Target, the Lcl C-terminal domain-containing protein from Betaproteobacteria: MLAGLCLLGSAQAQSRYTVASSGTEVTDTKTGLTWQRCSAGQSWNGSTCTGSAATYTHEQALAYAKTQTGWRLPSVKELSSLADKGRSNPAIDTTAFPATASDWYWTSSPVVGSPVSAWDVSFNYGGVNGASRDLTYHVRLVR

Starting binder, a 65-residue minibinder: MNHFDSPEVSEMGFEKIEELESEDLTYEEKIEILAEKIEEADSEEAKMAYALAYHIFLEELEEEQ

This is the structural model for those sequences.
Amino acid sequence: MLAGLCLLGSAQAQSRYTVASSGTEVTDTKTGLTWQRCSAGQSWNGSTCTGSAATYTHEQALAYAKTQTGWRLPSVKELSSLADKGRSNPAIDTTAFPATASDWYWTSSPVVGSPVSAWDVSFNYGGVNGASRDLTYHVRLVR
Amino acid sequence: MNHFDSPEVSEMGFEKIEELESEDLTYEEKIEILAEKIEEADSEEAKMAYALAYHIFLEELEEEQ
């Protein structure tokens, strides 16, 4: 028992992203967070995320997250942790997160001083910005 | 507020986060520093960068409470 636990811990330290056996979830060993592998609107087909990554107003994104029991819209801190400034178009590890749109993704985080805005993360360049909650952006859920 | 897809906002914001994280400060102190930086900012880009850092430390403070 104890020897097995030591080996498992060591194996996980060599890779940032661990893909669940289902292929539908990705655990980020840097943060301990688990992410849906596909963007909302896409489906895992056994090899990649297929279909169109849907876009939502911010209110719709929050409502969509509520339909996904156990999952939530990520905070700006959480989502920006996936942005990889060493890549672009998209600025993310596409082996772990295939078919990620090179576009804006919503966070749950409000912009201080601007109640009509929420933070979003662009996976084009890996930038973070605030946008009107009436705009429609993509969603990736976290737990 | 207009949407800006600018790497400089993220870069400035995360640089400020790293700077404040390297200091022996509480989250409350980091938030107070950033509130002053937001008020004093002389550009929209700087203001947004400090607001990003502010929110990240505010979230971390709320997680402790």

The site on the target centered on strands bearing W104, W119 and the stretch from G126 to S132. Around them lay loops, including S109 to G113, and a helical patch with V76, K77 and S80. The binder offered an N-terminal loop and three helices. All structures and outcomes here were computed, and none was checked by experiment. Each variant was compared with the baseline, the best design up to that point. The first baseline was the starting binder, which the model could not place reliably on the target.

Looking at F4L, the predicted binding verdict was neutral. In the binder's N-terminal loop, the new L4 formed a backbone hydrogen bond to target N129. Any ordinary residue could supply such a bond, so it said little about leucine itself. The mutation was not kept.

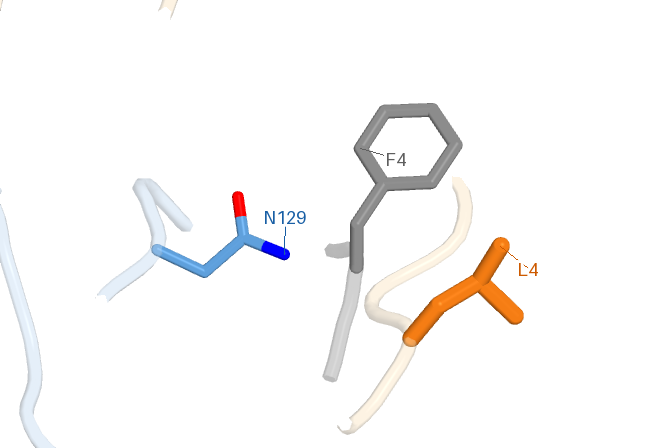
F4L beside target N129, with the old side chain in gray, the new one in orange and target residues in blue. The close-ups each come from a single predicted structure, whose polar contacts are dashed; only those that persist from model to model count as bonds in the text.

The call for E60D was that predicted binding stayed flat. This helix 3 mutation shortened the side chain by one carbon and preserved its negative charge. Neither version had a dependable placement, and the baseline stood.

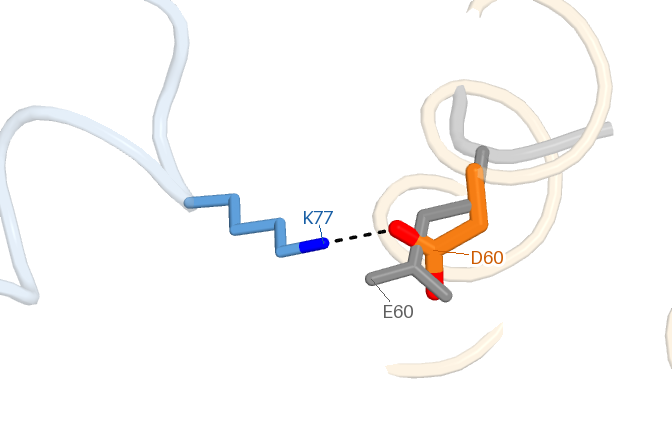
E60D shown with target K77.

With N2S+V9L, affinity for the target was expected to decrease. The variant put a smaller polar residue in the N-terminal loop and a larger hydrophobic one in helix 1. Its position on the target was uncertain, leaving no contacts to explain the decline, and both mutations were dropped.

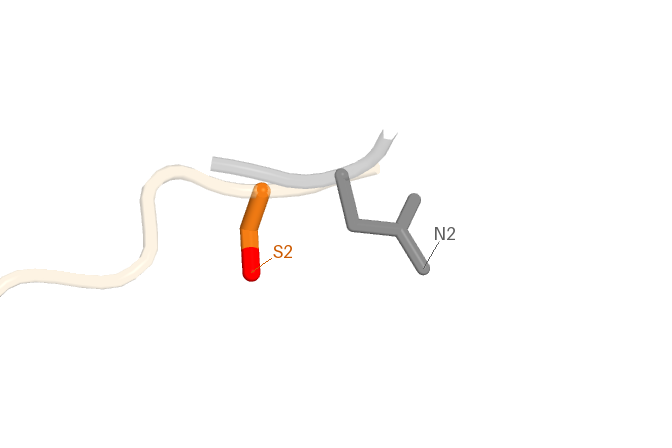
N2S, with the old binder laid onto the new pose and no target residue near enough to draw.

The D5G variant was predicted to bind about as tightly as the baseline. Glycine removed a charge from the N-terminal loop and allowed the backbone more freedom, but the binder still found no definite seat. D5 stayed.

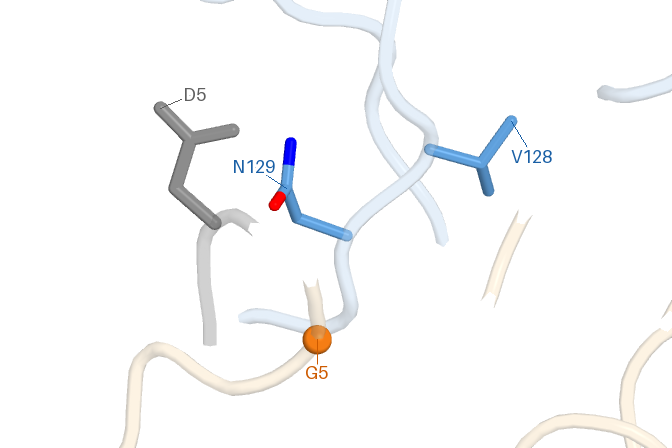
D5G with target V128 and N129, the old binder superimposed on the new pose.

The model suggested that F14L+E63K hindered recognition of the target. It replaced an aromatic ring in helix 1 and reversed a charge near the end of helix 3. Without a trustworthy complex, the loss could not be traced to either change. The pair was discarded.

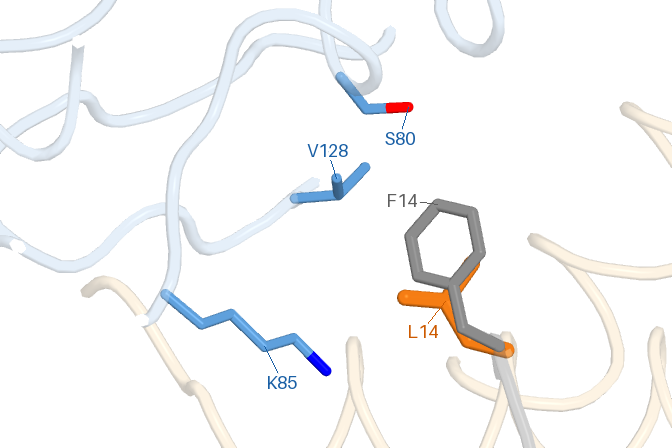
F14L shown with target S80, K85 and V128.

The predicted effect of F14L alone was weaker binding. Leucine is hydrophobic like phenylalanine, but lacks its broad, flat ring, so size or shape may have mattered here. No reliable contacts were available to confirm that reading, and F14 remained.

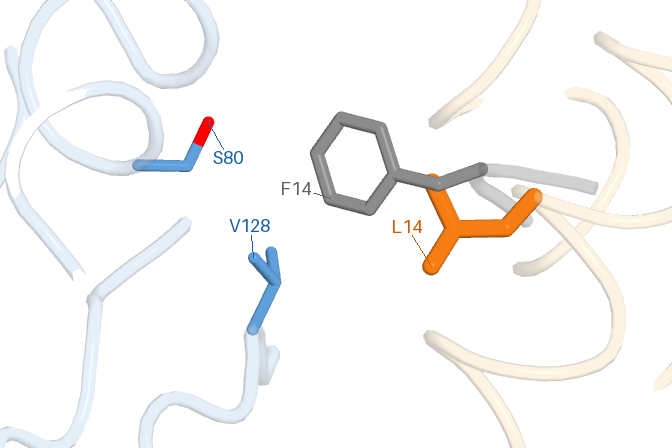
F14L shown with target S80 and V128.

For F4M+F14L+M48Q, the computed verdict was unfavorable. Two phenylalanines lost their rings, and a methionine in helix 3 became polar. The placement stayed unresolved. Since F14L had been detrimental alone, the result said little about the other mutations, and none was retained.

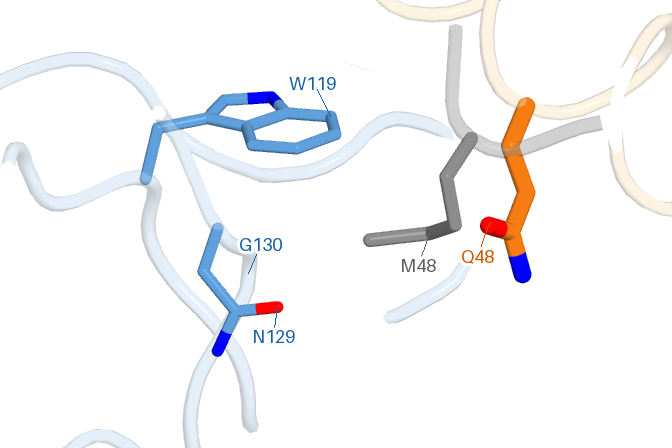
M48Q shown with target W119, N129 and G130.

The call for I56L was that predicted binding went down. This helix 3 mutation moved the side chain's branch point while preserving its size and hydrophobicity. Shape may therefore have mattered, although neither complex was certain enough to show how. I56 stayed.

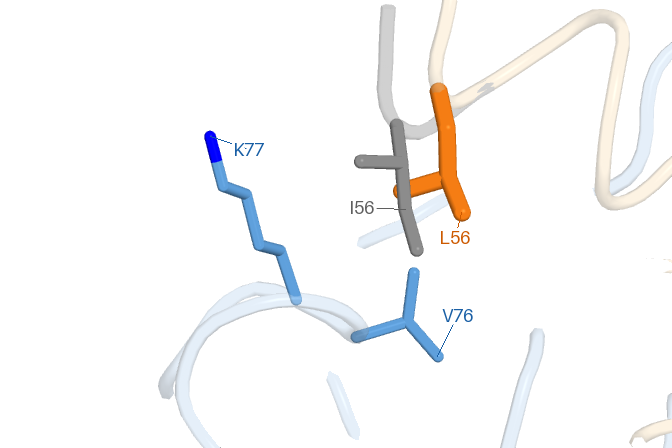
I56L shown with target V76 and K77.

With P7F+L52F, affinity was expected to stay put. Aromatic rings entered at the start of helix 1 and in the middle of helix 3, yet the added hydrophobic surface did not settle the binder onto the target. The baseline was unchanged.

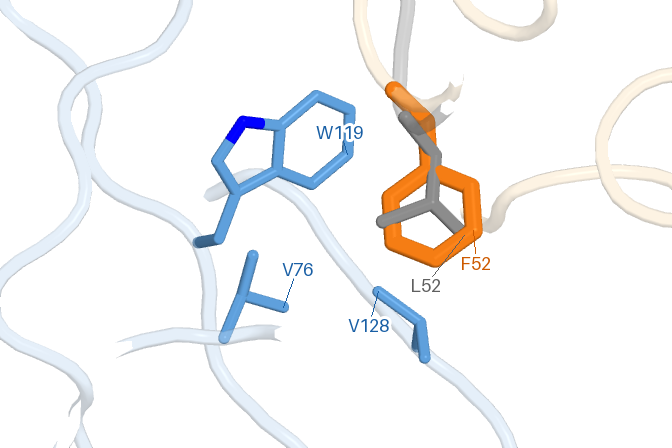
L52F shown with target V76, W119 and V128.

The D5E+I56V+E63K variant was predicted to bind less tightly than the baseline. It lengthened an acid in the loop, while in helix 3 it trimmed a hydrophobic residue and reversed a charge. No credible binding arrangement emerged to separate these effects, and all three were dropped.

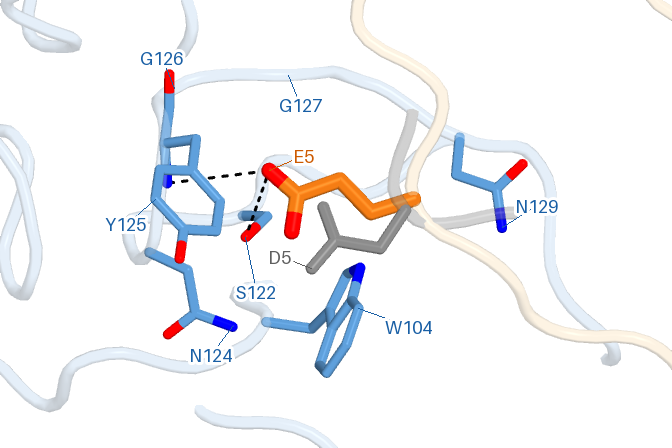
D5E shown with target W104, S122, N124, Y125, G126, G127 and N129.

The model suggested that D5L greatly enhanced recognition of the target. The binder now took up a well-defined position, with L5 packed against target W119 and its backbone hydrogen bonded to that of target V128. Removing the charge with glycine had not helped, so the gain plausibly came from a hydrophobic side chain able to lie against the tryptophan and anchor the loop in this pose. D5L became the baseline.

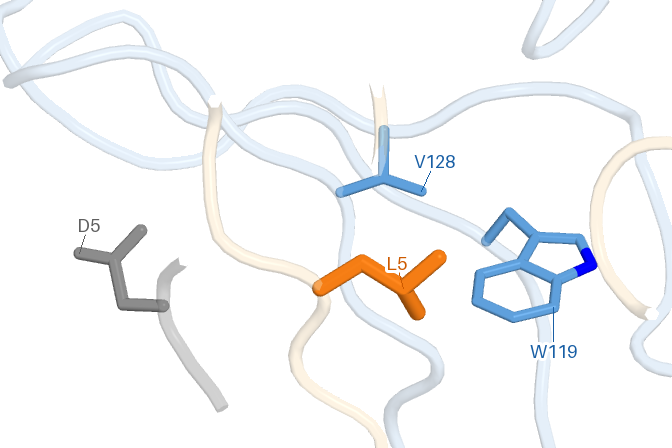
D5L with target W119 and V128, the old binder overlaid on the new pose.

The computed effect of F4Y+S10W+E59L was much weaker binding. In the baseline, binder F4 rested on target W104, S10 in helix 1 lay against target V128, and E59 in helix 3 touched and hydrogen bonded to target S109. The variant no longer docked in a dependable way. Tryptophan may have been too bulky for the space serine occupied, and leucine could not reproduce the glutamate's hydrogen bond. The added hydroxyl at position 4 was also a possible cause. None was isolated or kept.

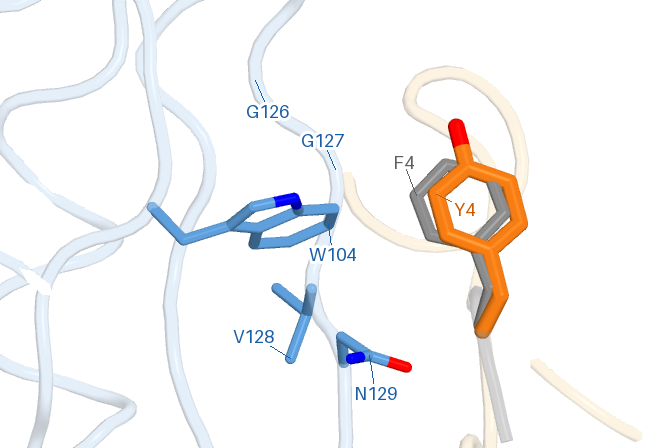
F4Y shown with target W104, G126, G127, V128 and N129.

Looking at F14Q+H55Q, the predicted verdict was favorable. Binder F14 had leaned on target S80, whereas Q14 made no consistent contact. In helix 3, H55 had packed against target V112 and W119 and hydrogen bonded to the latter. Q55 instead lay against V76, S109 and W119.

The pose shifted as well. Binder M48 came to rest on target V111 and W119, and S10 hydrogen bonded to the backbone of V128. Binder L5 lost its backbone bond to V128, and E11 lost its packing and salt bridge with target K85. A flexible glutamine in place of the histidine ring may have let helix 3 sit better, though the mutations were not tested separately. Both were carried forward.

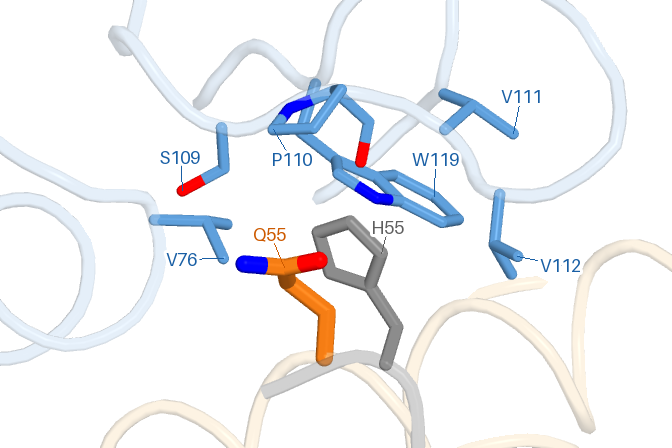
H55Q shown with target V76, S109, P110, V111, V112 and W119.

The call for M48S+A51I was that predicted binding fell sharply. Both helix 3 residues had packed against target W119, with M48 also covering V111, and the variant lost its defined placement. Serine was probably too short and polar to replace methionine on that hydrophobic surface. Isoleucine, which branches close to the backbone, may also have fitted poorly where alanine had sat. The shares of the loss were unknown, and the baseline stood.

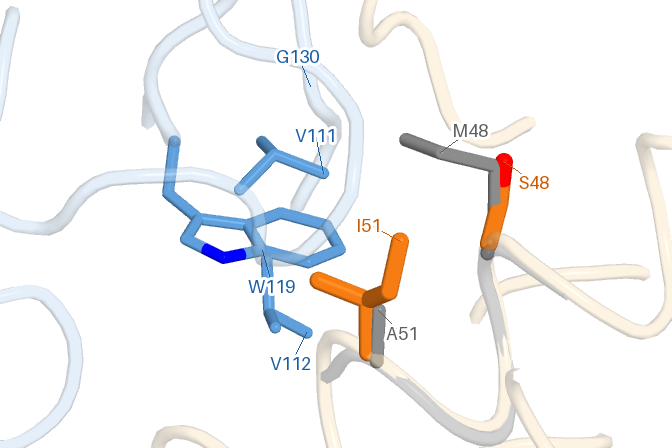
M48S+A51I with target V111, V112, W119 and G130, the variant laid onto the earlier design's pose.

With L5D+A51K+E60Y, affinity was expected to increase. Binder A51 had touched only target W119, while K51 packed against both W119 and V112 and hydrogen bonded to the V112 backbone. Lysine seemed suited to this spot because its unbranched carbon chain can lie along a hydrophobic surface while its amine reaches a carbonyl. Binder Y60 rested on target K77, as E60 had, and Q55 lost contact with target V76.

L5 had no longer held a consistent contact since the pose shifted, and the restored D5 merely grazed target W104, S122, N124 and Y125. Leucine's earlier advantage had apparently belonged to the earlier pose. K51 offered the clearest new interactions, but its contribution was not isolated. All three mutations entered the baseline.

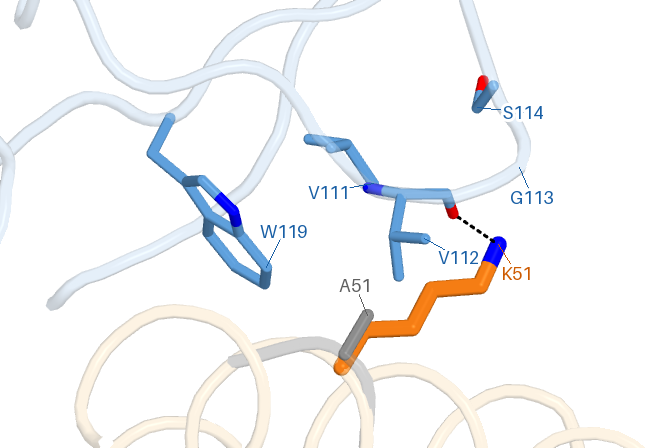
A51K shown with target V111, V112, G113, S114 and W119.

The Q14F variant was predicted to bind more tightly than the baseline. Where Q14 had made no lasting contact, the restored phenylalanine packed against target V128, and nearby binder S10 gained contact with target G127. A broad hydrophobic ring suited the valine, consistent with the earlier decline for F14L. The result also hinted that H55Q had driven the gain of F14Q+H55Q, although the background had since changed. F14 was carried forward.

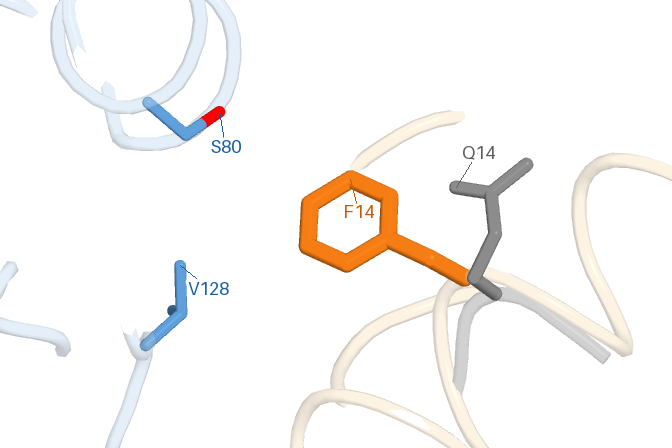
Q14F shown with target S80 and V128.

The model suggested that N2S+Q55K severely hindered recognition of the target. The backbone of binder N2 had hydrogen bonded to that of target S132, whereas S2 only brushed target L135. K55 kept the contact Q55 had made with target S109 and added V76. Elsewhere, binder S6 lost its backbone bond to target N129, Y54 came off V112, and I56 came off V76. Both the loop and helix 3 thus loosened. Serine may have altered the loop's conformation, or lysine may have placed a charge in too enclosed a spot. Neither cause was isolated, and both mutations were dropped.

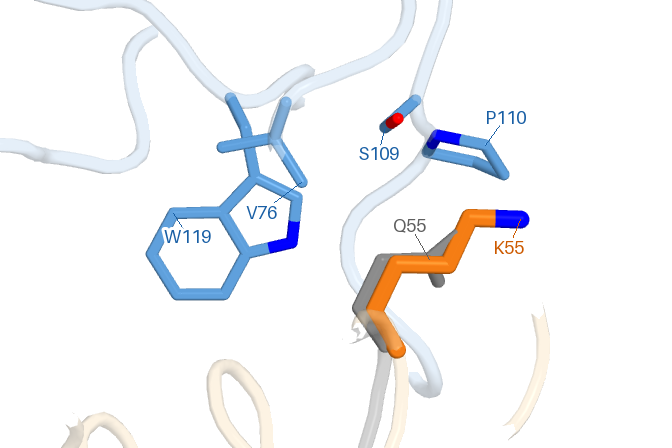
Q55K shown with target V76, S109, P110 and W119.

The best design overall was the baseline left by Q14F: MNHFDSPEVSEMGFEKIEELESEDLTYEEKIEILAEKIEEADSEEAKMAYKLAYQIFLEYLEEEQ

It differed from the start by A51K+H55Q+E60Y, as positions 5 and 14 had returned to their original residues. Its predicted binding was far better than that of the starting binder, and its modelled interface was well defined.

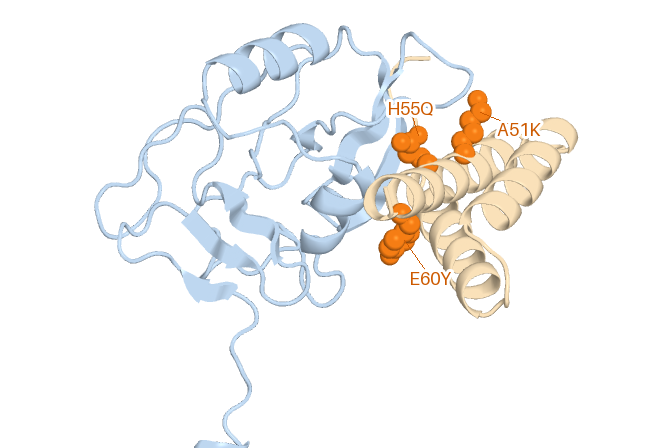
The final complex, with the target in pale blue, the binder in pale orange and side chains that differ from the start as orange spheres.

The predictions favored a binder that covered the target's hydrophobic patch of V111, V112, W119 and V128. Helix 3 did this with nonpolar M48 and L52, aromatic Y54, and the long K51, which also bonded to the target backbone. Helix 1 added an aromatic ring at position 14 against V128 and a small, polar S10 beside it. Further along helix 3, neutral Q55 met target S109, while I56 lay on V76 and K77. Target K77 also took Y60 along its side and a salt bridge from E63, and binder E59 hydrogen bonded to S75, S109 and the K77 backbone.

The favored N-terminal loop relied largely on hydrogen bonds. The backbones of binder N2, F4 and S6 bonded to target S132, G130 and N129, respectively. Binder H3 bonded to target W104, D120 and Y137, and in the final model D5 bonded to Y125 and N129. Leucine at position 5 appeared useful only in the pose where it reached W119.

The predictions argued most directly against leucine at positions 14 and 56, each tested alone in the starting binder. On the weaker evidence of combined mutations, they also disfavored serine at position 2, bulk at 10, a polar residue at 48, isoleucine at 51, lysine at 55, and loss of the acids at 59 and 63.